Shaping a nanobody against a Heyndrickxia oxidoreductase

The target is an NAD(P)H-dependent oxidoreductase from Heyndrickxia, possibly a single domain of it. The site is mostly helical, bordered by a strand and a loop, and mixes hydrophobic side chains with polar and acidic ones.

Target sequence: MSKVLVVKAHPFSEEYSRTMKVTNVFLKSYREHHPDDEIEEINLYDITIPEIDRDLLEAWNKLKQKVPFYSLSIEQQHKVTLFDSFTASFLEKDKVVIANPLWNLSVPTRLKAWIDTITVAGKTFKYTDQGSVGLVEGKKSTAHSIKRKCLQRQ

Starting nanobody: EVQLVESGGGVVQPGRSLRLSCAASGFPISYYAMHWVRQAPGKGLEWIGNINLLLTTNYNPSLKSLVTISRDDSTNTLYLQMNSLRAEDTAIYYCARNPPGSLDTHDDFDSWGKGTLVTVSS

Co-folded model of the target and the binder:
Amino acid sequence: MSKVLVVKAHPFSEEYSRTMKVTNVFLKSYREHHPDDEIEEINLYDITIPEIDRDLLEAWNKLKQKVPFYSLSIEQQHKVTLFDSFTASFLEKDKVVIANPLWNLSVPTRLKAWIDTITVAGKTFKYTDQGSVGLVEGKKSTAHSIKRKCLQRQ
Amino acid sequence: EVQLVESGGGVVQPGRSLRLSCAASGFPISYYAMHWVRQAPGKGLEWIGNINLLLTTNYNPSLKSLVTISRDDSTNTLYLQMNSLRAEDTAIYYCARNPPGSLDTHDDFDSWGKGTLVTVSS
Repeated sequence: MSKVLVVKAHPFSEEYSRTMKVTNVFLKSYREHHPDDEIEEINLYDITIPEIDRDLLEAWNKLKQKVPFYSLSIEQQHKVTLFDSFTASFLEKDKVVIANPLWNLSVPTRLKAWIDTITVAGKTFKYTDQGSVGLVEGKKSTAHSIKRKCLQRQ
Repeated sequence: EVQLVESGGGVVQPGRSLRLSCAASGFPISYYAMHWVRQAPGKGLEWIGNINLLLTTNYNPSLKSLVTISRDDSTNTLYLQMNSLRAEDTAIYYCARNPPGSLDTHDDFDSWGKGTLVTVSS
């Protein structure tokens, strides 16, 4: 039994999206061939995704300085917790499927924001005196364009 | 002040459905993982399920086919839909909130409601 995360990065249903049509066909076949696998689907247009903004950077800086979590502002506490929730969701899965359109020959903004939540120093890579090292082993990705290059950058 | 107020309990016949509500005040419900827990007469607390910050729902495996948890951020309200009710579902039903920064723990709650009684009897 594998745990699968399906990350959808499109605001429209399959009725209006070729990407979503292909994704649904793939998932139907996947369920038929892997009936015991657990599939979690998230659509990045249906949920709030934290951006790495000034508020979040300030919060992380304070936490590095050993400021207690509960003394952060409520908004900062929320953003940190939400960011960590996306990281934890990714880390507990065995396989990740990314379904995104190619708008302007690039990835949607919300997908980039999600990628930032999973490329975390110390959890998905670490710095060494020899450069960065990926920490996430065994993950399989069917992403259009964002495989290991993104996971190694941070 | 953080408050959670459950409602929608009452007496229902076996086989029927019931939707419970939990009105939250003093905090945005979307900022926390929110849970339903129940206590049958003479028994300990039983975790029913949650909805987390990513809108992912998790359920007690023994109840998974019978319950659905949802959230309405515009009314700051948590819901528990229960179907095919049985006499064993008779309990006081509570909603509960994980502390800030917690990532979906089933036993570390910083706020509880007073509960709503559901009685399933013919």

All structures and outcomes here are computed predictions, with nothing measured at the bench. Residues are numbered sequentially along each chain, not by an antibody scheme.

The starting binder uses all three of its binding loops, the CDRs. In CDR1, Y31 lies against target I74, E75 and H78. In CDR2, L53, L54 and L55 cover a patch that includes target L82, F86 and I47, while binder T56 meets target E40. From CDR3, P100, G101 and L103 reach target Y70, T81, D84 and S85. Each trial alters the binder in the best design so far and is judged against that design.

1. Q: What does Y31→E + L103→G do? A: The variant ranks far worse. Binder Y31 rests on target I74, E75 and H78, hydrogen bonding to E75, and binder L103 covers target D84 and S85. After the substitutions, the nanobody cannot be placed reliably. Glutamate may be repelled by target E75, and glycine has no side chain to pack with, but their effects cannot be separated.

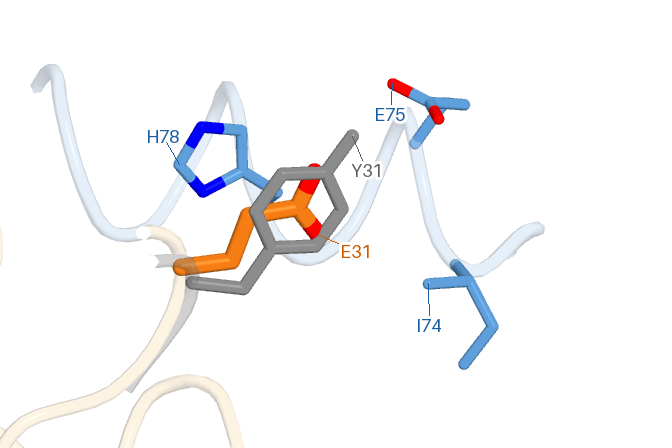
Y31→E is overlaid on the earlier pose, with the old side chain gray, the new one orange, and target I74, E75 and H78 blue. Throughout, dashed lines are the polar contacts of just the one model drawn; only those that persist from model to model count as bonds in the text.

2. Q: How does T56→I fare in CDR2? A: It is computed to be strongly unfavorable. Threonine both touches target E40 and hydrogen bonds to it, whereas the isoleucine variant has no dependable pose. Both side chains branch close to the backbone, but isoleucine is larger and lacks a hydroxyl, which probably makes it a poor neighbor for a carboxylate.

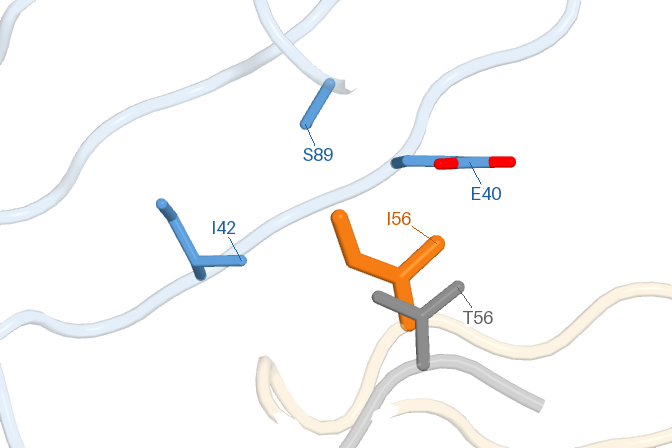
T56→I is shown with target E40, I42 and S89.

3. Q: What comes of S30→N + P100→W? A: This pair ranks far worse. Binder S30 only grazes target H78, while binder P100 sits against target Y70. The variant's position on the target is uncertain. A bulky tryptophan could crowd the interface or reshape CDR3, though a share for the asparagine cannot be excluded.

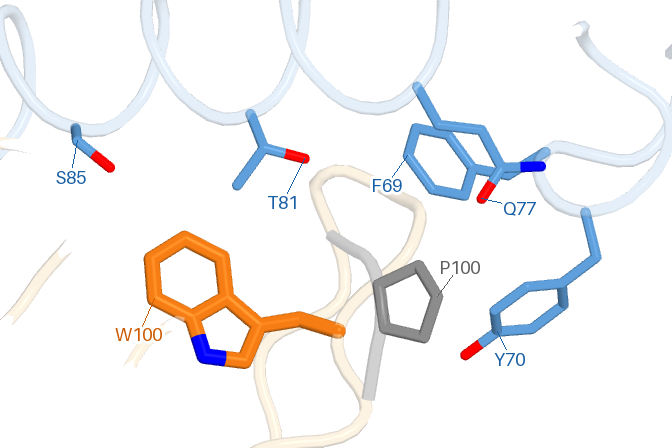
P100→W is overlaid on the earlier pose among target F69, Y70, Q77, T81 and S85.

4. Q: What about G101→V in CDR3? A: The design ranks far worse. Binder G101 hydrogen bonds to target T81 through its backbone, and with valine no convincing complex emerges. Glycine allows close approaches and backbone angles that are difficult for a branched residue, and either could matter here.

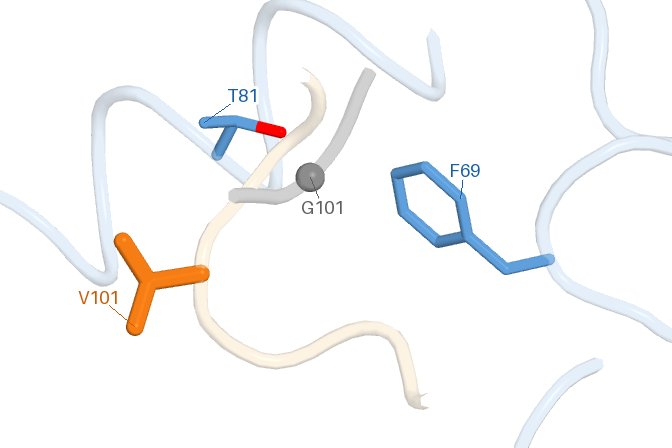
G101→V is laid onto the earlier pose beside target F69 and T81.

5. Q: What happens with S102→G, one position along? A: It is computed to be unfavorable. The serine makes only glancing contact with target T81, yet the glycine variant has no well-defined placement. Contacts do not explain this. One possibility is that consecutive glycines leave CDR3 too flexible.

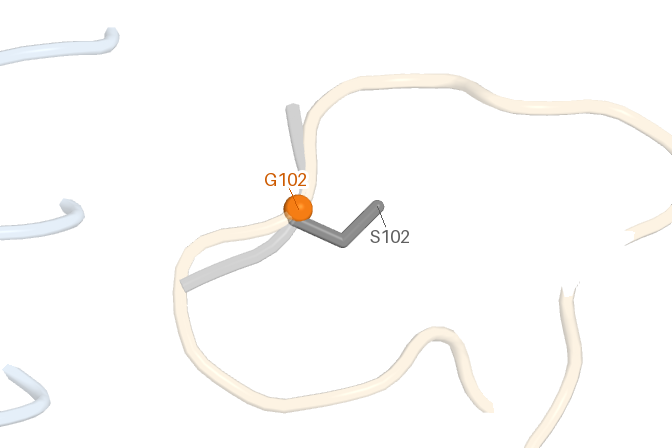
S102→G is overlaid on the earlier pose, with no target residue near enough to draw.

6. Q: How does S30→H compare? A: It ranks about the same and is not kept. Like serine, histidine at this CDR1 position just brushes target H78, although neighboring binder Y31 stops packing against target E75. Position 30 seems to lie at the rim, where a larger side chain can fit without adding much.

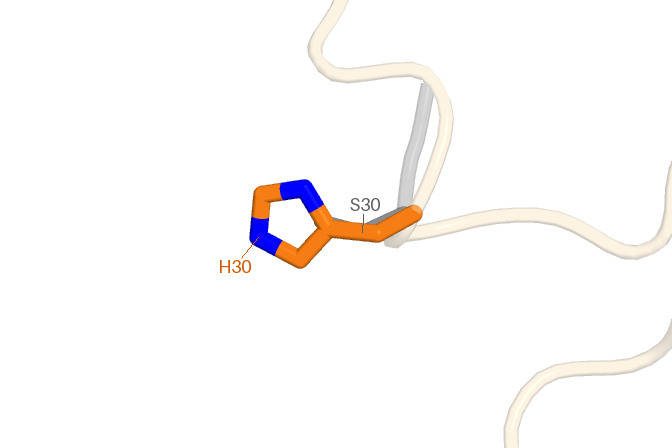
S30→H appears with no target residue close enough to include.

7. Q: What is the effect of L54→Q in CDR2? A: The variant ranks worse. Leucine lies against target S85 and F86. Glutamine still touches F86 and forms a hydrogen bond to S85, but binder Y31 loses its hydrogen bond to target E75, and binder T56 loses its hold on target E40. The new polar contact apparently cannot make up for a less hydrophobic side chain and the losses elsewhere.

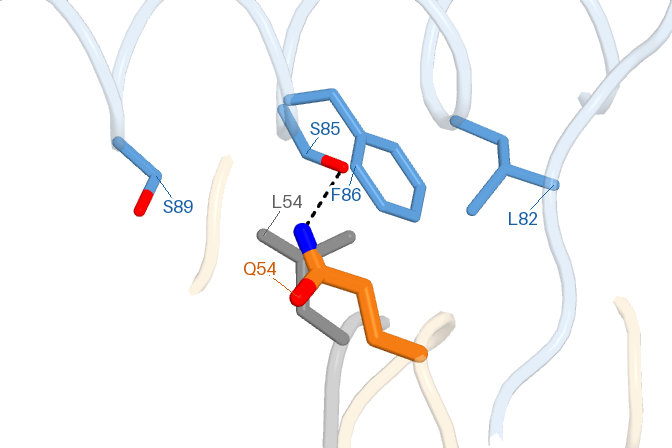
L54→Q is shown among target L82, S85, F86 and S89.

8. Q: Where does T56→Y + G101→F land? A: It is computed to be strongly unfavorable. The original residues hydrogen bond to target E40 and T81, respectively. With aromatic rings at both positions, the pose is too uncertain to read contacts from. Added bulk may disturb either close approach, and this trial cannot say which.

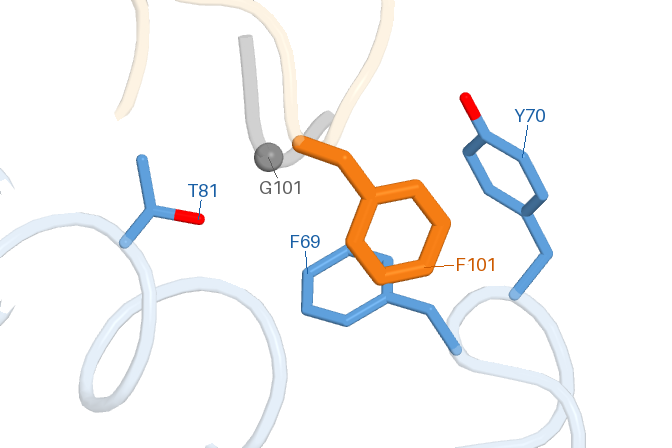
G101→F is laid onto the earlier pose near target F69, Y70 and T81.

9. Q: What does N58→K do in CDR2? A: It ranks better and becomes the best design so far. Asparagine has no consistent contact with the target, while lysine forms a salt bridge with target E92. Its length and positive charge probably let it reach an acidic partner that asparagine cannot use. K58 is carried forward.

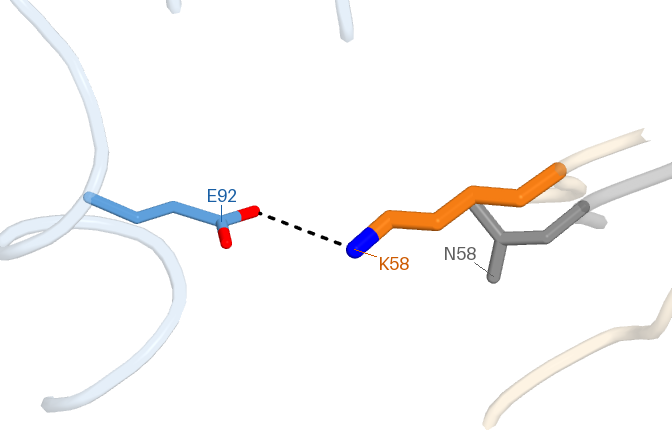
N58→K is shown with target E92.

10. Q: How does G101→L fare? A: It ranks far worse. Where glycine makes a backbone hydrogen bond to target T81, leucine leaves the nanobody without a trustworthy pose. Leucine branches farther from the backbone than valine, so the difficulty at this position seems to extend beyond valine's particular shape.

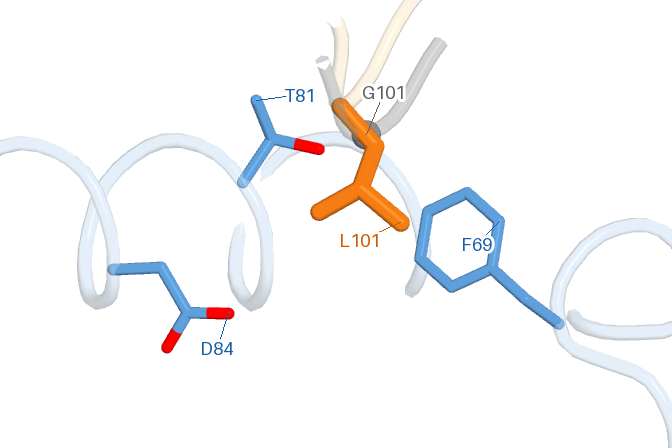
G101→L appears beside target F69, T81 and D84.

11. Q: What about T56→Y on its own? A: The substitution is computed to be unfavorable. Tyrosine still leans on target E40 but loses the hydrogen bond. Binder L55 also parts from target I47, and binder K58 loses its salt bridge to target E92. Alongside T56→I, this suggests that the position needs a hydroxyl on a short side chain, and tyrosine holds its own too far out.

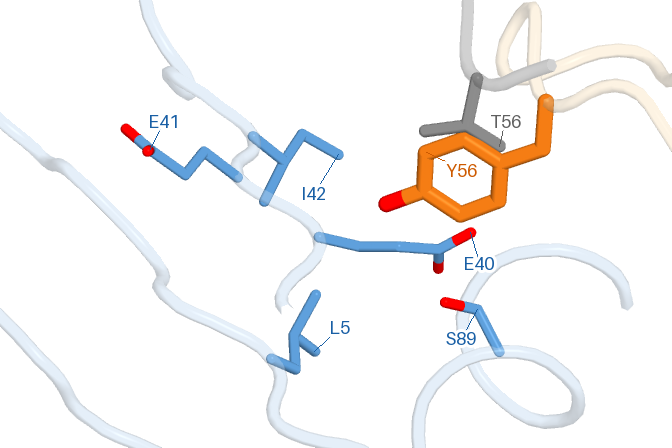
T56→Y is shown with target E40, E41, I42 and S89.

12. Q: What comes of Y31→W + P100→L? A: The pair ranks far better, and both join K58 in the best design so far. Binder W31 keeps tyrosine's packing against target I74 and H78 but gives up the contacts with E75. Where proline rested on target Y70, binder L100 nestles among target F69, I74, Q77, H78 and T81 and makes a backbone hydrogen bond to Y70. Binder L55 also gains contact with target D46. Leucine plausibly fills this helical surface more fully, and unlike proline it has a backbone NH to donate. Still, neither substitution is tried alone, so the gain belongs to the pair.

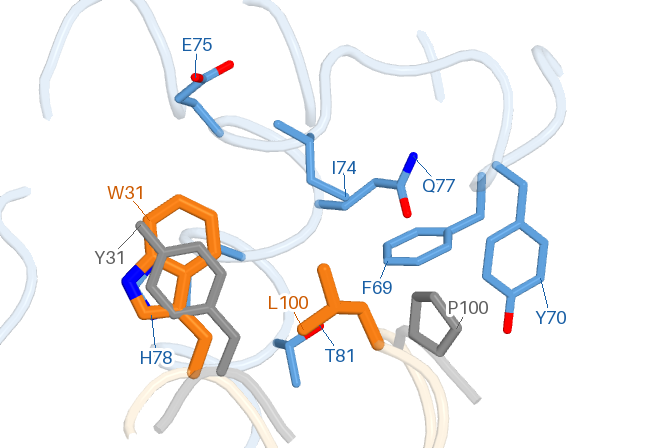
Y31→W + P100→L is shown with target F69, Y70, I74, E75, Q77, H78 and T81.

13. Q: What happens with W31→I in CDR1? A: The design ranks worse. Tryptophan spans target I74 and H78, but isoleucine reaches only H78, and binder L100 loses its packing against target I74 and T81. Being hydrophobic is apparently not enough here. A broad ring may both cover the helix and help seat CDR3.

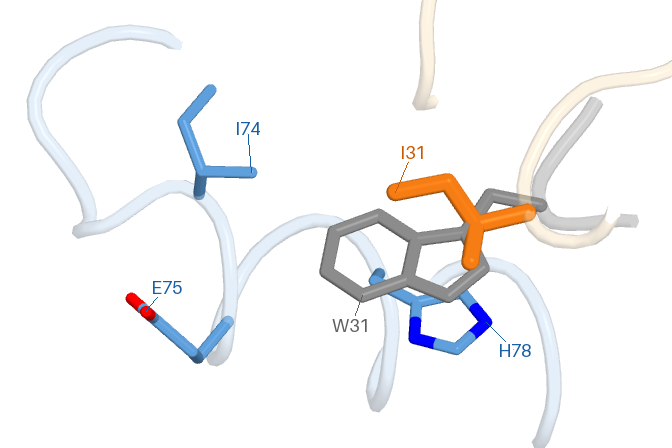
W31→I appears beside target I74, E75 and H78.

14. Q: How does W31→M + L53→Q compare? A: It is computed to be strongly unfavorable. Beforehand, binder W31 covers target I74 and H78, and binder L53 in CDR2 presses against target T81 and L82. Afterward, no reliable arrangement is found. Losing the ring, putting a polar amide beside target L82, or both could be responsible.

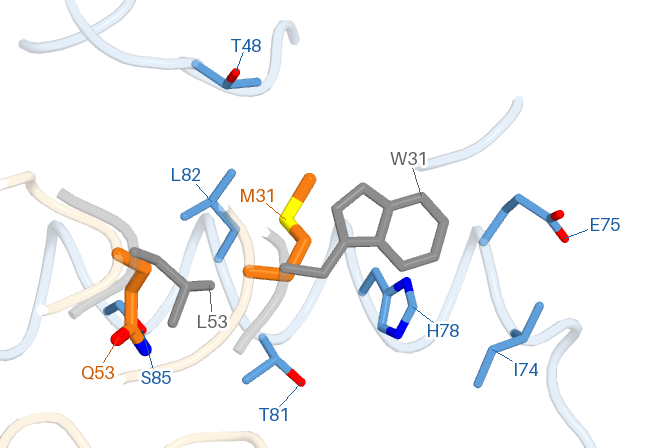
W31→M + L53→Q is shown with target I74, E75, H78, T81, L82 and S85.

15. Q: What does L54→Q do in the present background? A: It again ranks worse. Binder L54 now touches target I47 as well as S85 and F86. Glutamine keeps F86 and hydrogen bonds to the backbone of S85, but lets go of I47. With no losses elsewhere this time, the likely explanation is a local preference for a nonpolar side chain.

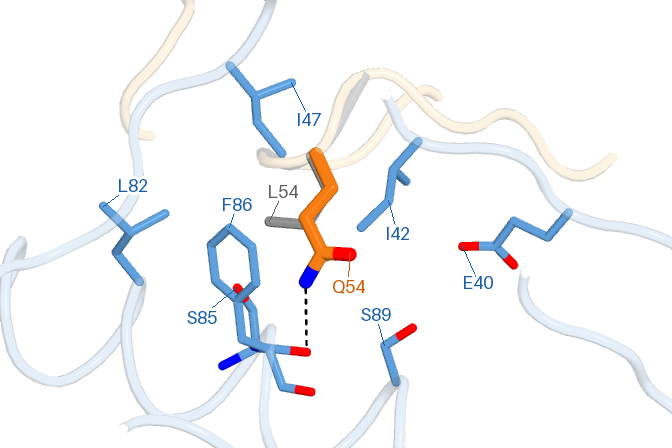
L54→Q appears among target I42, I47, L82, S85, F86 and S89.

16. Q: What is the effect of L100→Q + G101→L in CDR3? A: The variant ranks far worse. Binder Q100 retains leucine's contacts except target I74 and adds a hydrogen bond to target T81. Binder L101 keeps the backbone bond to T81 and touches target F69, while binder W31 gains a hydrogen bond to target H78. These contacts do little to explain the drop. Burying a polar amide or straining the loop by replacing glycine may carry a cost, even when the pieces fit.

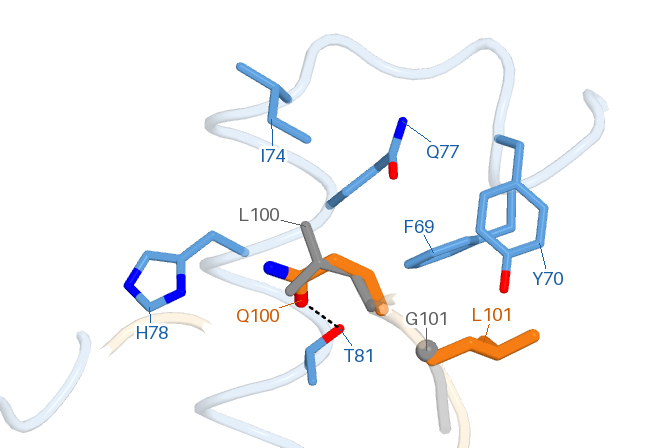
L100→Q + G101→L is shown with target F69, Y70, I74, Q77, H78 and T81.

17. Q: Where does L54→Q + L100→Y land? A: It is computed to be strongly unfavorable. The binder's leucines occupy separate patches, one around target I47 and F86, the other around target F69 and I74, and the variant cannot be positioned with confidence. L54→Q alone causes a smaller setback, so tyrosine probably adds to the harm, perhaps because its rigid ring fits poorly in leucine's place.

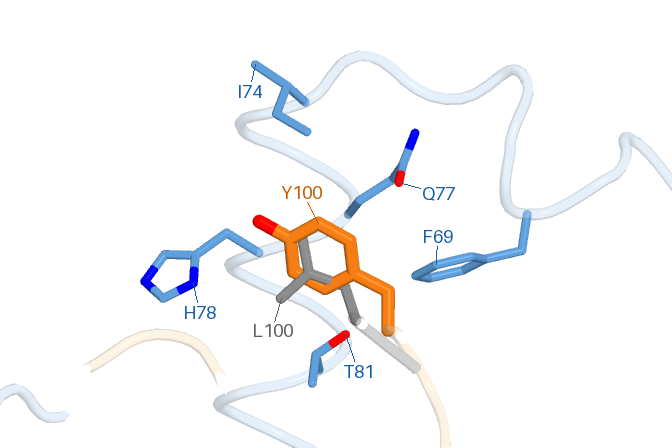
L100→Y appears among target F69, I74, Q77, H78 and T81.

The best design overall comes from trial 12 and carries Y31→W + N58→K + P100→L. It ranks far better than the start, and its interface is predicted with confidence.

Final nanobody: EVQLVESGGGVVQPGRSLRLSCAASGFPISWYAMHWVRQAPGKGLEWIGNINLLLTTKYNPSLKSLVTISRDDSTNTLYLQMNSLRAEDTAIYYCARNPLGSLDTHDDFDSWGKGTLVTVSS

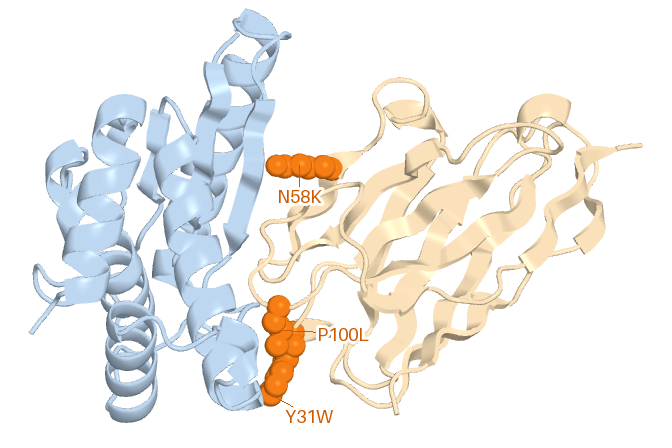
The whole final complex shows the target in pale blue and the binder in pale orange, with the side chains from Y31→W + N58→K + P100→L as orange spheres.

The predictions favor a binder that covers this target's helices with well-fitted hydrophobic side chains. At binder position 31, that means a broad aromatic ring over target I74 and H78, paired with leucine at 100 among target F69, I74, Q77, H78 and T81. The CDR2 leucines at 53, 54 and 55 extend the coverage to target L82, F86 and I47. The evidence for staying nonpolar is clearest at 54, since 53 changes only in a pair and 55 is never varied.

Around that packing, the predictions favor precisely placed polar contacts: a short hydroxyl side chain at binder 56 for target E40, lysine at 58 for target E92, and glycine at 101 with its backbone bonded to target T81. They disfavor larger hydrophobic residues at 56 or 101, glutamine at 54, isoleucine at 31 and glycine at 102. Tryptophan, tyrosine and glutamine at 100 also look like choices to avoid, though each appears only alongside another substitution. On this surface, trading a well-seated leucine for an extra hydrogen bond is not predicted to pay.